# Side-chain changes in a minibinder for a DUF2203 protein

The target is a DUF2203 family protein from Phycisphaerales. Its site is mostly helical, with a hydrophobic patch and several charged residues, largely acidic.

Target sequence: MATQNAALTLSRAPKAGKKYFTVTEANQALAYVRPVTRDLMDCYAHVVDIRRRIEKPDEFDSREHLEAEYETTMDRLSELVDELHLVGVELKDFERGLIDFPSVHDDREIYLCWQFKDDHVEAWHETDAGFAGRQNVAMLDDDQPREQAA

Starting binder, 66 residues: MTAEEKRARARELVKGRKPGDRALQKEFARLIRESERDGSFSEEEAQRYMRAFLDPDDEELIEALQ

This is the structural model for those sequences.
């Protein structure tokens, strides 16, 4: 019966035209992605600060200046998100700088997962599992020790 | 810029890129995005330039930018 194989192929088959990263490619891309993510996280923190000051202004705050700064900062944030999409990665968390790199394992789509605090891409998860389902990338290599030994 | 001039500029930026040069990254990203938007690059072509920018040591990718 081919139902099990067909379901796995249909649910997780790689998509034509989409960029898929190997672990090596994802780690090489960090030279580009890390500075963009840093700018994005800084920009997001600025948005949060502006919103707080609009809600509870100090005596030196001008609402007109804050609203103009908010619009400019939101435009910058949108450009940074677009830049990550141009690379082919997905931003999942603005505060932690969580980036998913589309990847393929055993003809199935997976995500390689990276947080800004990490030096390298060293985690992955299934497309429907998200951050909570993270596993070590060592499990993607037949020669690597199994996760239970660590 | 003509499409040929955009391709030449994209190749120049790939060859001259430096790790961590955020200003160069911004210029490259802007060029690729604008070239895709105006039809000078297909989505697939834009992805090939981006891949070459991310991994310039891949000689096959660099030659494919011709």
């Amino acid at each position: 019966m081919a139902t099990q194989n067909a379901a796995l192929t249909l649910s997780r088959a790689p998509k034509a035209g989409k960029k898929y990263f190997t672990v090596t490619e994802a780690n090489q891309a960090l030279a580009y992605v890390r500075p963009v993510t840093r700018d994005l996280m800084d920009c997001y923190a600025h948005v949060v600060d502006i919103r707080r000051r609009i809600e509870k202004p100090d005596e030196f705050d001008s609402r007109e200046h804050l609203e103009a700064e908010y619009e400019t900062t939101m435009d910058r944030l949108s450009e940074l998100v677009d830049e990550l999409h141009l690379v082919g990665v997905e931003l999942k968390d603005f505060e932690r700088g969580l980036i998913d790199f589309p990847s393929v394992h055993d003809d199935r789509e997976i995500y390689l997962c990276w947080q800004f605090k990490d030096d390298h891409v060293e985690a992955w998860h299934e497309t429907d599992a998200g951050f909570a389902g993270r596993q070590n990338v060592a499990m993607l290599d037949d020669d690597q020790p199994r996760e239970q030994a660590a | 810029m003509t499409a040929e001039e955009k391709r030449a500029r994209a190749r120049e930026l790939v060859k001259g890129r430096k790790p961590g040069d955020r200003a160069l990254q911004k210029e490259f990203a802007r060029l690729i995005r604008e070239s895709e938007r105006d039809g000078s690059f297909s989505e697939e072509e834009a992805q090939r330039y981006m891949r070459a920018f991310l991994d310039p040591d891949d000689e096959e990718l660099i030659e494919a930018l011709q």

All structures and binding effects here are computed, not measured, and may be mistaken. Each variant mutates the incumbent, the best binder so far, and is compared with it. Residues belong to the binder unless marked as the target's.

## Arg51 to Asp and Asp55 to Gln

What follows from reversing a charge on helix 3 and removing one in the next loop?

Prediction: The variant comes out ahead and becomes the incumbent. Arg51 sat near the like charge of target Lys19, whereas Asp51 forms a salt bridge with it. Gln55 only grazes target Glu25 and Gln28. Turning repulsion into attraction probably helps, though neither mutation is tested alone.

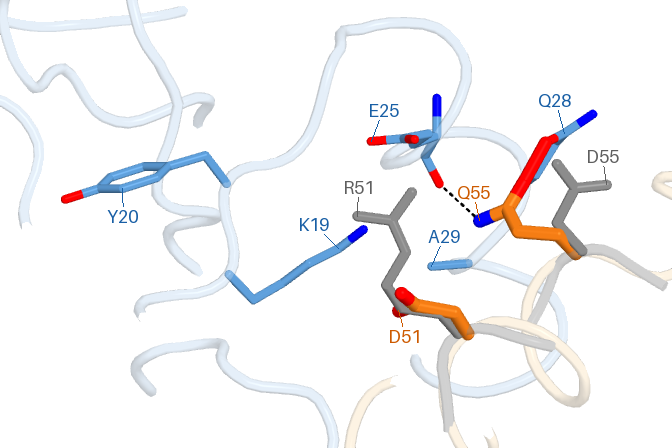
Arg51 to Asp and Asp55 to Gln near target Lys19, Glu25 and Gln28, with old side chains gray, new ones orange and target residues blue. The close-ups each come from a single predicted structure, whose polar contacts are dashed; some don't hold up in repeat predictions, and the text doesn't count them.

## Arg22 to His and Lys26 to Glu

How does helix 2 fare with less positive charge?

Prediction: This pair falls behind. Arg22's salt bridges to target Asp39 and Glu83 disappear, and the binder sits differently, with His22 hydrogen-bonding to target Asp75. Glu26 finds no lasting partner. The acidic surface may suit the original charges better.

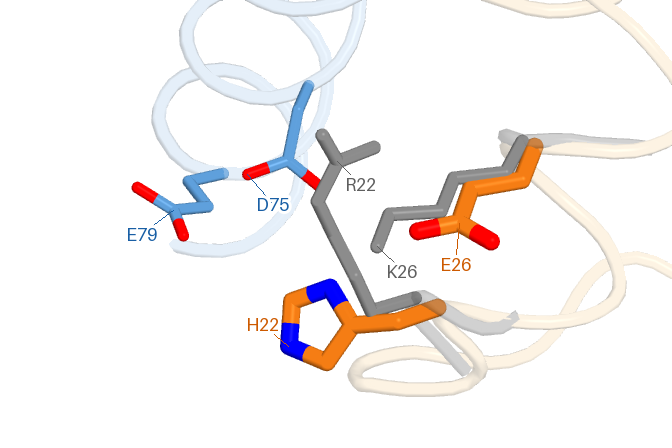
Arg22 to His and Lys26 to Glu, overlaid near target Asp75 and Glu79.

## Gln25 to Trp and Lys26 to Arg

What do a large ring and a different positive group do on helix 2?

Prediction: They come out far behind. Trp25 rests against target Tyr32 and Val87 but loses Gln25's hydrogen bond to the target backbone. Arg26, like lysine, only brushes target Glu83. The binder shifts and Ala29 and Met50 lose packing, suggesting crowding by the ring.

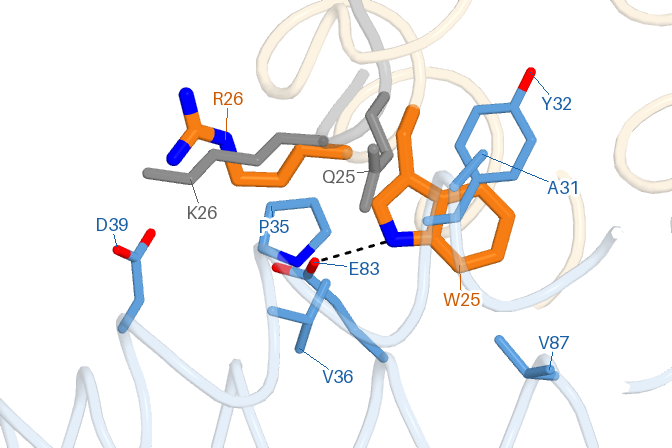
Gln25 to Trp and Lys26 to Arg near target Tyr32, Glu83 and Val87.

## Gln47 to Asn

Does a shorter amide on helix 3 matter?

Prediction: The result is about level, and the incumbent stays. Asn47 gives up glutamine's packing against target Lys19, so that contact seems to contribute little.

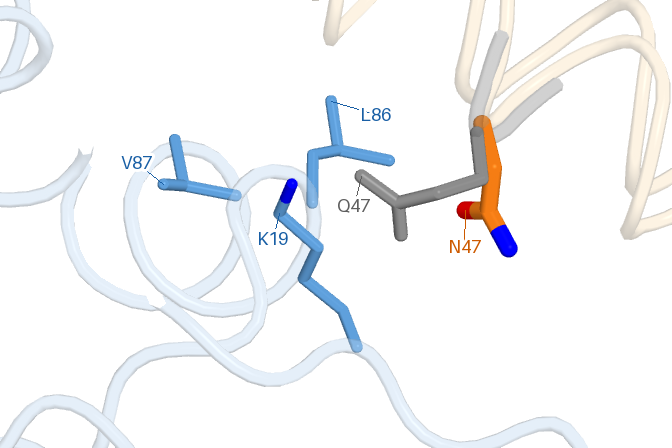
Gln47 to Asn near target Lys19, Leu86 and Val87.

## Arg22 to Met

What if this helix 2 side chain stays long but loses its charge?

Prediction: The variant roughly ties and is not kept. Met22 lies against target Pro35, giving up the salt bridges to target Asp39 and Glu83. Hydrophobic packing may compensate in this particular design.

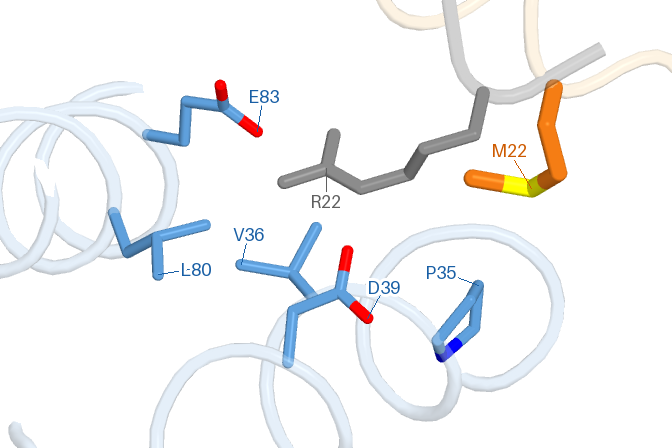
Arg22 to Met near target Pro35, Asp39 and Glu83.

## Gln25 to Ile and Arg33 to Ser

How does helix 2 respond to a branched hydrophobic residue and a small polar one?

Prediction: It leaves the binder far behind. Gln25's backbone hydrogen bond and Arg33's contact with target Leu86 are gone. The binder relocates, placing Ile25 on target Ser78 and Ser33 on target Tyr70. Both replacements of Gln25 hint that its amide helps position the binder, though each has a companion mutation.

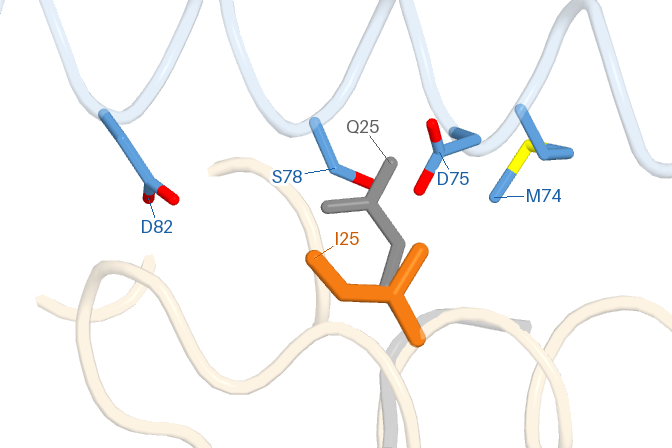
Gln25 to Ile, overlaid near target Met74, Ser78 and Asp82.

## Met50 to Trp and Gln55 to Asn

What happens with more bulk on helix 3 and a shorter amide in the loop?

Prediction: The variant trails by a wide margin, and the binder cannot be placed reliably. Met50 had nestled among target Tyr32, Leu86 and Val87, while Gln55 made only slight contact. Tryptophan may be too large for that patch.

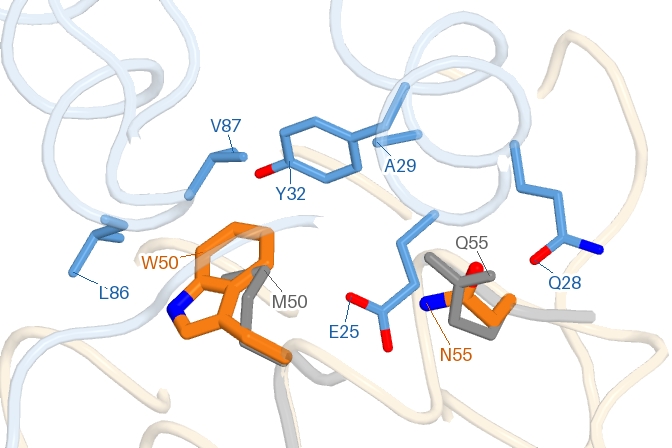
Met50 to Trp and Gln55 to Asn, overlaid near target Gln28, Tyr32, Leu86 and Val87.

## Glu36 to Leu

What comes of swapping an acid on helix 2 for a hydrophobic residue?

Prediction: Leu36 comes out ahead and joins the incumbent. Glu36 had no stable contact, and leucine just reaches target Leu86. So light a touch explains little, but removing a negative charge near an acidic target may also help.

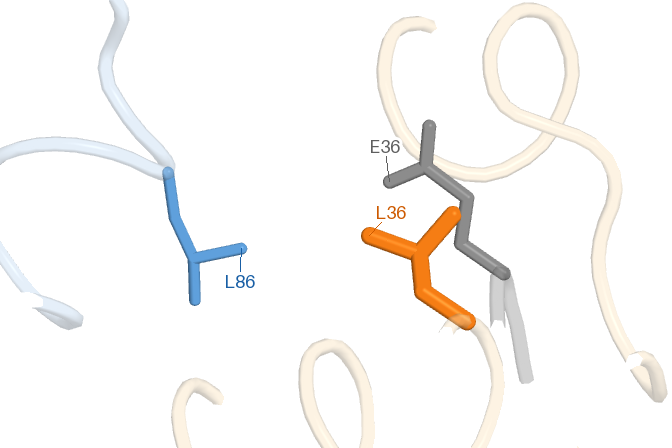
Glu36 to Leu beside target Leu86.

## Arg30 to Trp and Gln47 to Met

How do further hydrophobic residues on helices 2 and 3 fare?

Prediction: They land far behind, with no dependable binding arrangement. Arg30 had formed a salt bridge with target Glu79, and Gln47 had touched target Lys19. Since the latter contact seemed dispensable earlier, Trp30 is the likelier cause, though it is not isolated.

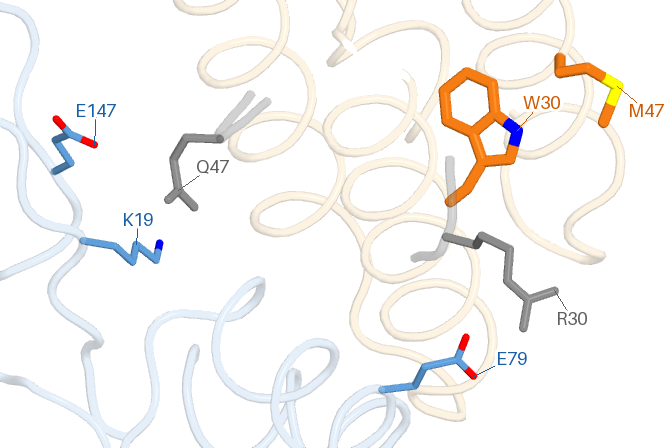
Arg30 to Trp and Gln47 to Met, overlaid near target Lys19 and Glu79.

## Met50 to Phe and Gln55 to Asn

What if phenylalanine on helix 3 accompanies the shorter loop amide?

Prediction: The pair finishes about even and is not carried forward. Phe50 retains methionine's contacts with target Tyr32, Leu86 and Val87, while Asn55 has a lighter hold on target Gln28. This points to tryptophan's bulk as the earlier problem at position 50.

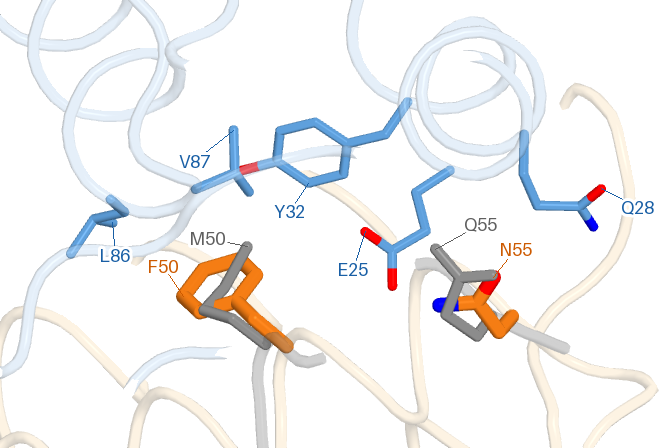
Met50 to Phe and Gln55 to Asn near target Gln28, Tyr32, Leu86 and Val87.

## Arg22 to Met, with Leu36 present

How does this helix 2 mutation fare in the current incumbent?

Prediction: This time it comes out far behind. Met22 again trades two salt bridges for packing against target Pro35. The contacts do not explain why the same exchange was tolerated before.

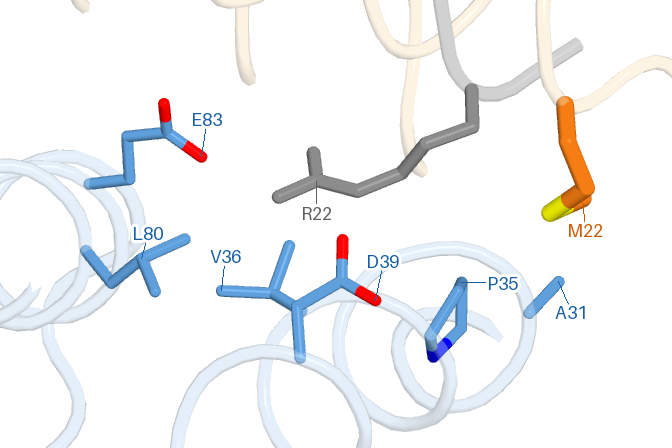
Arg22 to Met near target Pro35, Val36, Asp39 and Glu83.

## Arg22 to Gln

What about a neutral, polar side chain here?

Prediction: Glutamine ends up behind. It touches target Pro35 but cannot form arginine's salt bridges. Lys26 now pairs with target Asp39, apparently without making up the loss.

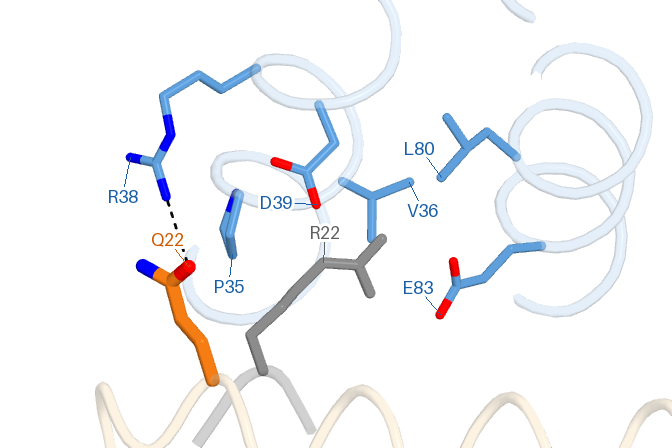
Arg22 to Gln near target Pro35, Asp39 and Glu83.

## Ala29 to Leu

What does enlarging a small residue on helix 2 do?

Prediction: The variant drops far behind. Leu29 meets target Glu83 as alanine did, but Met50 loses contact with target Tyr32 and Leu86. The larger side chain probably props the surfaces apart.

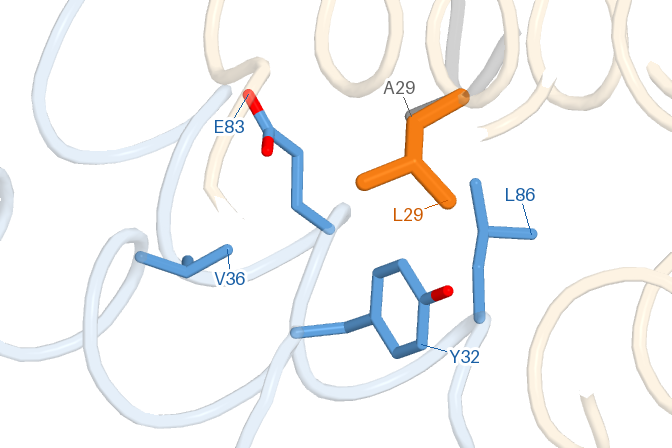
Ala29 to Leu near target Tyr32, Glu83 and Leu86.

## Arg22 to Pro and Gln47 to Glu

How do proline on helix 2 and an acid on helix 3 combine?

Prediction: Together they fall far behind, leaving the binder's placement uncertain. Proline cannot supply arginine's salt bridges and may distort the backbone. Whether Glu47 would pair with target Lys19, which Gln47 touched, is unresolved.

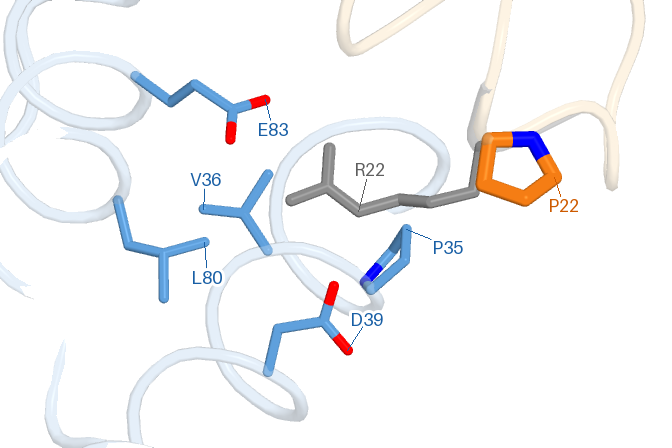
Arg22 to Pro, overlaid near target Pro35, Asp39 and Glu83.

## Lys6 to Arg and Phe53 to Met

What results from a conservative swap on helix 1 and a flexible chain replacing a ring on helix 3?

Prediction: The variant moves ahead, and both mutations enter the incumbent. Position 6 stays clear of the target, and Met53 takes over the packing against target Tyr32. Arg22 gains contact with target Pro35, while Met50 loses target Tyr32. Methionine may let the interface settle differently, but the credit cannot be divided.

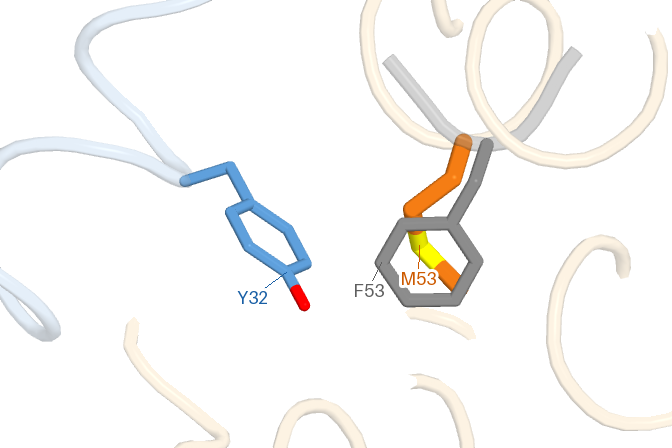
Phe53 to Met beside target Tyr32.

## Arg22 to Met and Leu61 to Asn

What if methionine on helix 2 comes with a polar residue on helix 4?

Prediction: The combination is far behind. Met22 preserves packing against target Pro35 and Val36 but loses both salt bridges, and Lys26 approaches the like charge of target Arg76. Position 61 has no regular target contact either way, so the altered charge pairing is a plausible cause.

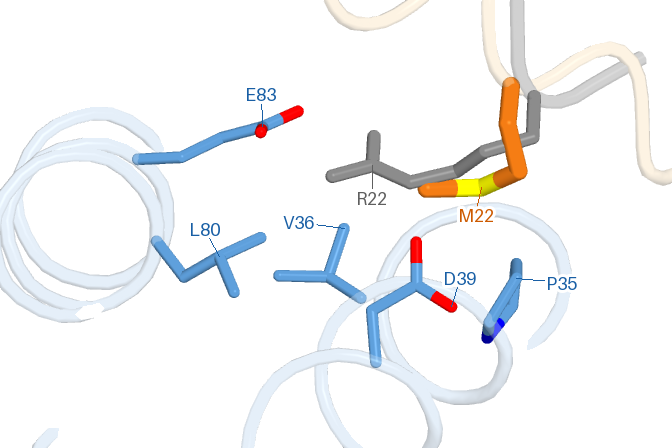
Arg22 to Met among target Pro35, Val36, Asp39 and Glu83.

## Arg33 to Met and Asp58 to Glu

How does removing a helix 2 charge while lengthening a loop acid turn out?

Prediction: It puts the variant far behind. The binder adopts another orientation, with position 33 leaving target Leu86 for target Glu67 and Tyr70. Glu58 forms a salt bridge with target Lys92, which seems a poor exchange for the original interface.

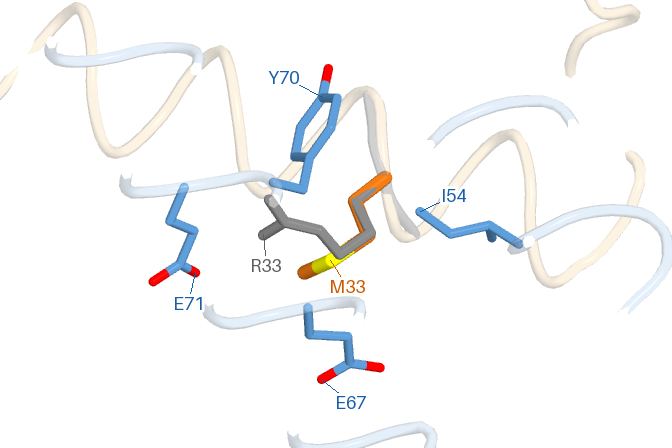
Arg33 to Met, overlaid near target Glu67 and Tyr70.

## Met53 to Phe and Gln55 to Glu

What happens when the helix 3 ring returns and the loop gains an acid?

Prediction: This variant comes out behind. Phe53 still contacts target Tyr32. Gln55 had hydrogen-bonded to the backbone of target Glu25, whereas Glu55 brings a like charge close to that residue. Repulsion may contribute, as may the loss of Met53.

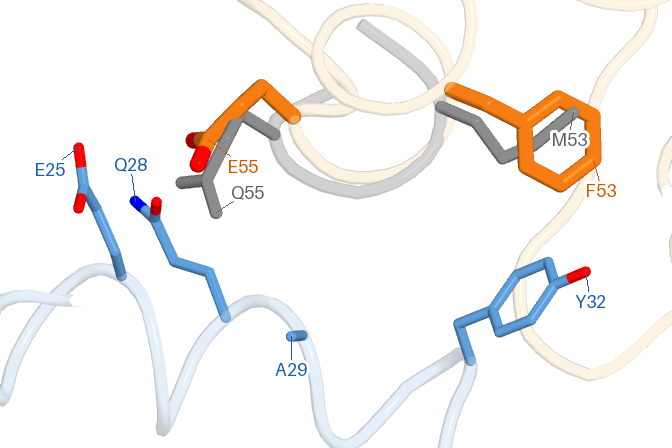
Met53 to Phe and Gln55 to Glu near target Glu25, Gln28 and Tyr32.

## Leu61 to Asp

Does an acid on helix 4 make a difference?

Prediction: The two designs are about level, so the incumbent remains. Neither side chain engages the target, and a new contact between Pro56 and target Gln28 brings no evident advantage.

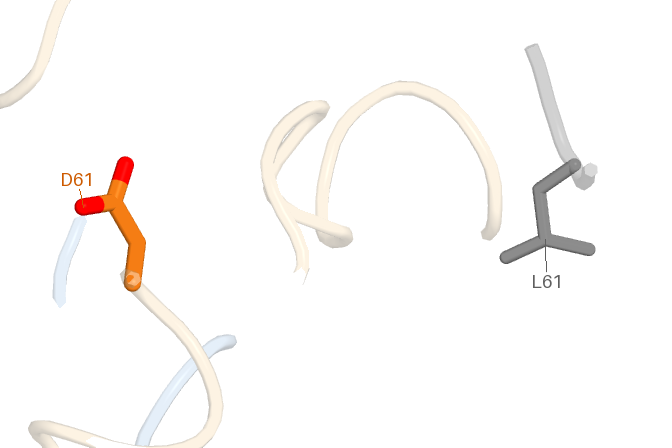
Leu61 to Asp in overlay, with no target residue near enough to draw.

## The final design

The best design comes from the Lys6 to Arg and Phe53 to Met variant, and also carries Glu36 to Leu, Arg51 to Asp and Asp55 to Gln. It comes out far ahead of the start in the prediction, with a confidently modelled interface.

Final sequence: MTAEERRARARELVKGRKPGDRALQKEFARLIRESLRDGSFSEEEAQRYMDAMLQPDDEELIEALQ

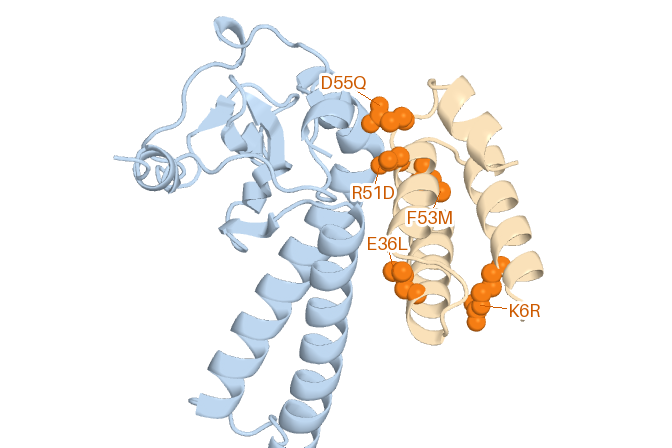
The final complex, with the target pale blue, the binder pale orange and side chains that differ from the start as orange spheres.

## What this target wants from a binder

The predictions favor complementary charges: Arg22 against target Asp39 and Glu83, and Asp51 against target Lys19. They also favor designs with glutamine at 25 and 55, hydrogen-bonding to the backbone of target Tyr32 and Glu25 respectively.

Met50, Met53 and Leu54 cover the target's hydrophobic patch of Tyr32, Leu86 and Val87, with Arg33 and Leu36 at its edge. Position 50 also accepts phenylalanine, while position 29 does better with alanine than leucine.

The predictions argue against bulk at 29, removing the charge at 22, and probably tryptophan at 25, 30 or 50. Like charges beside target Lys19 or Glu25 also appear best avoided.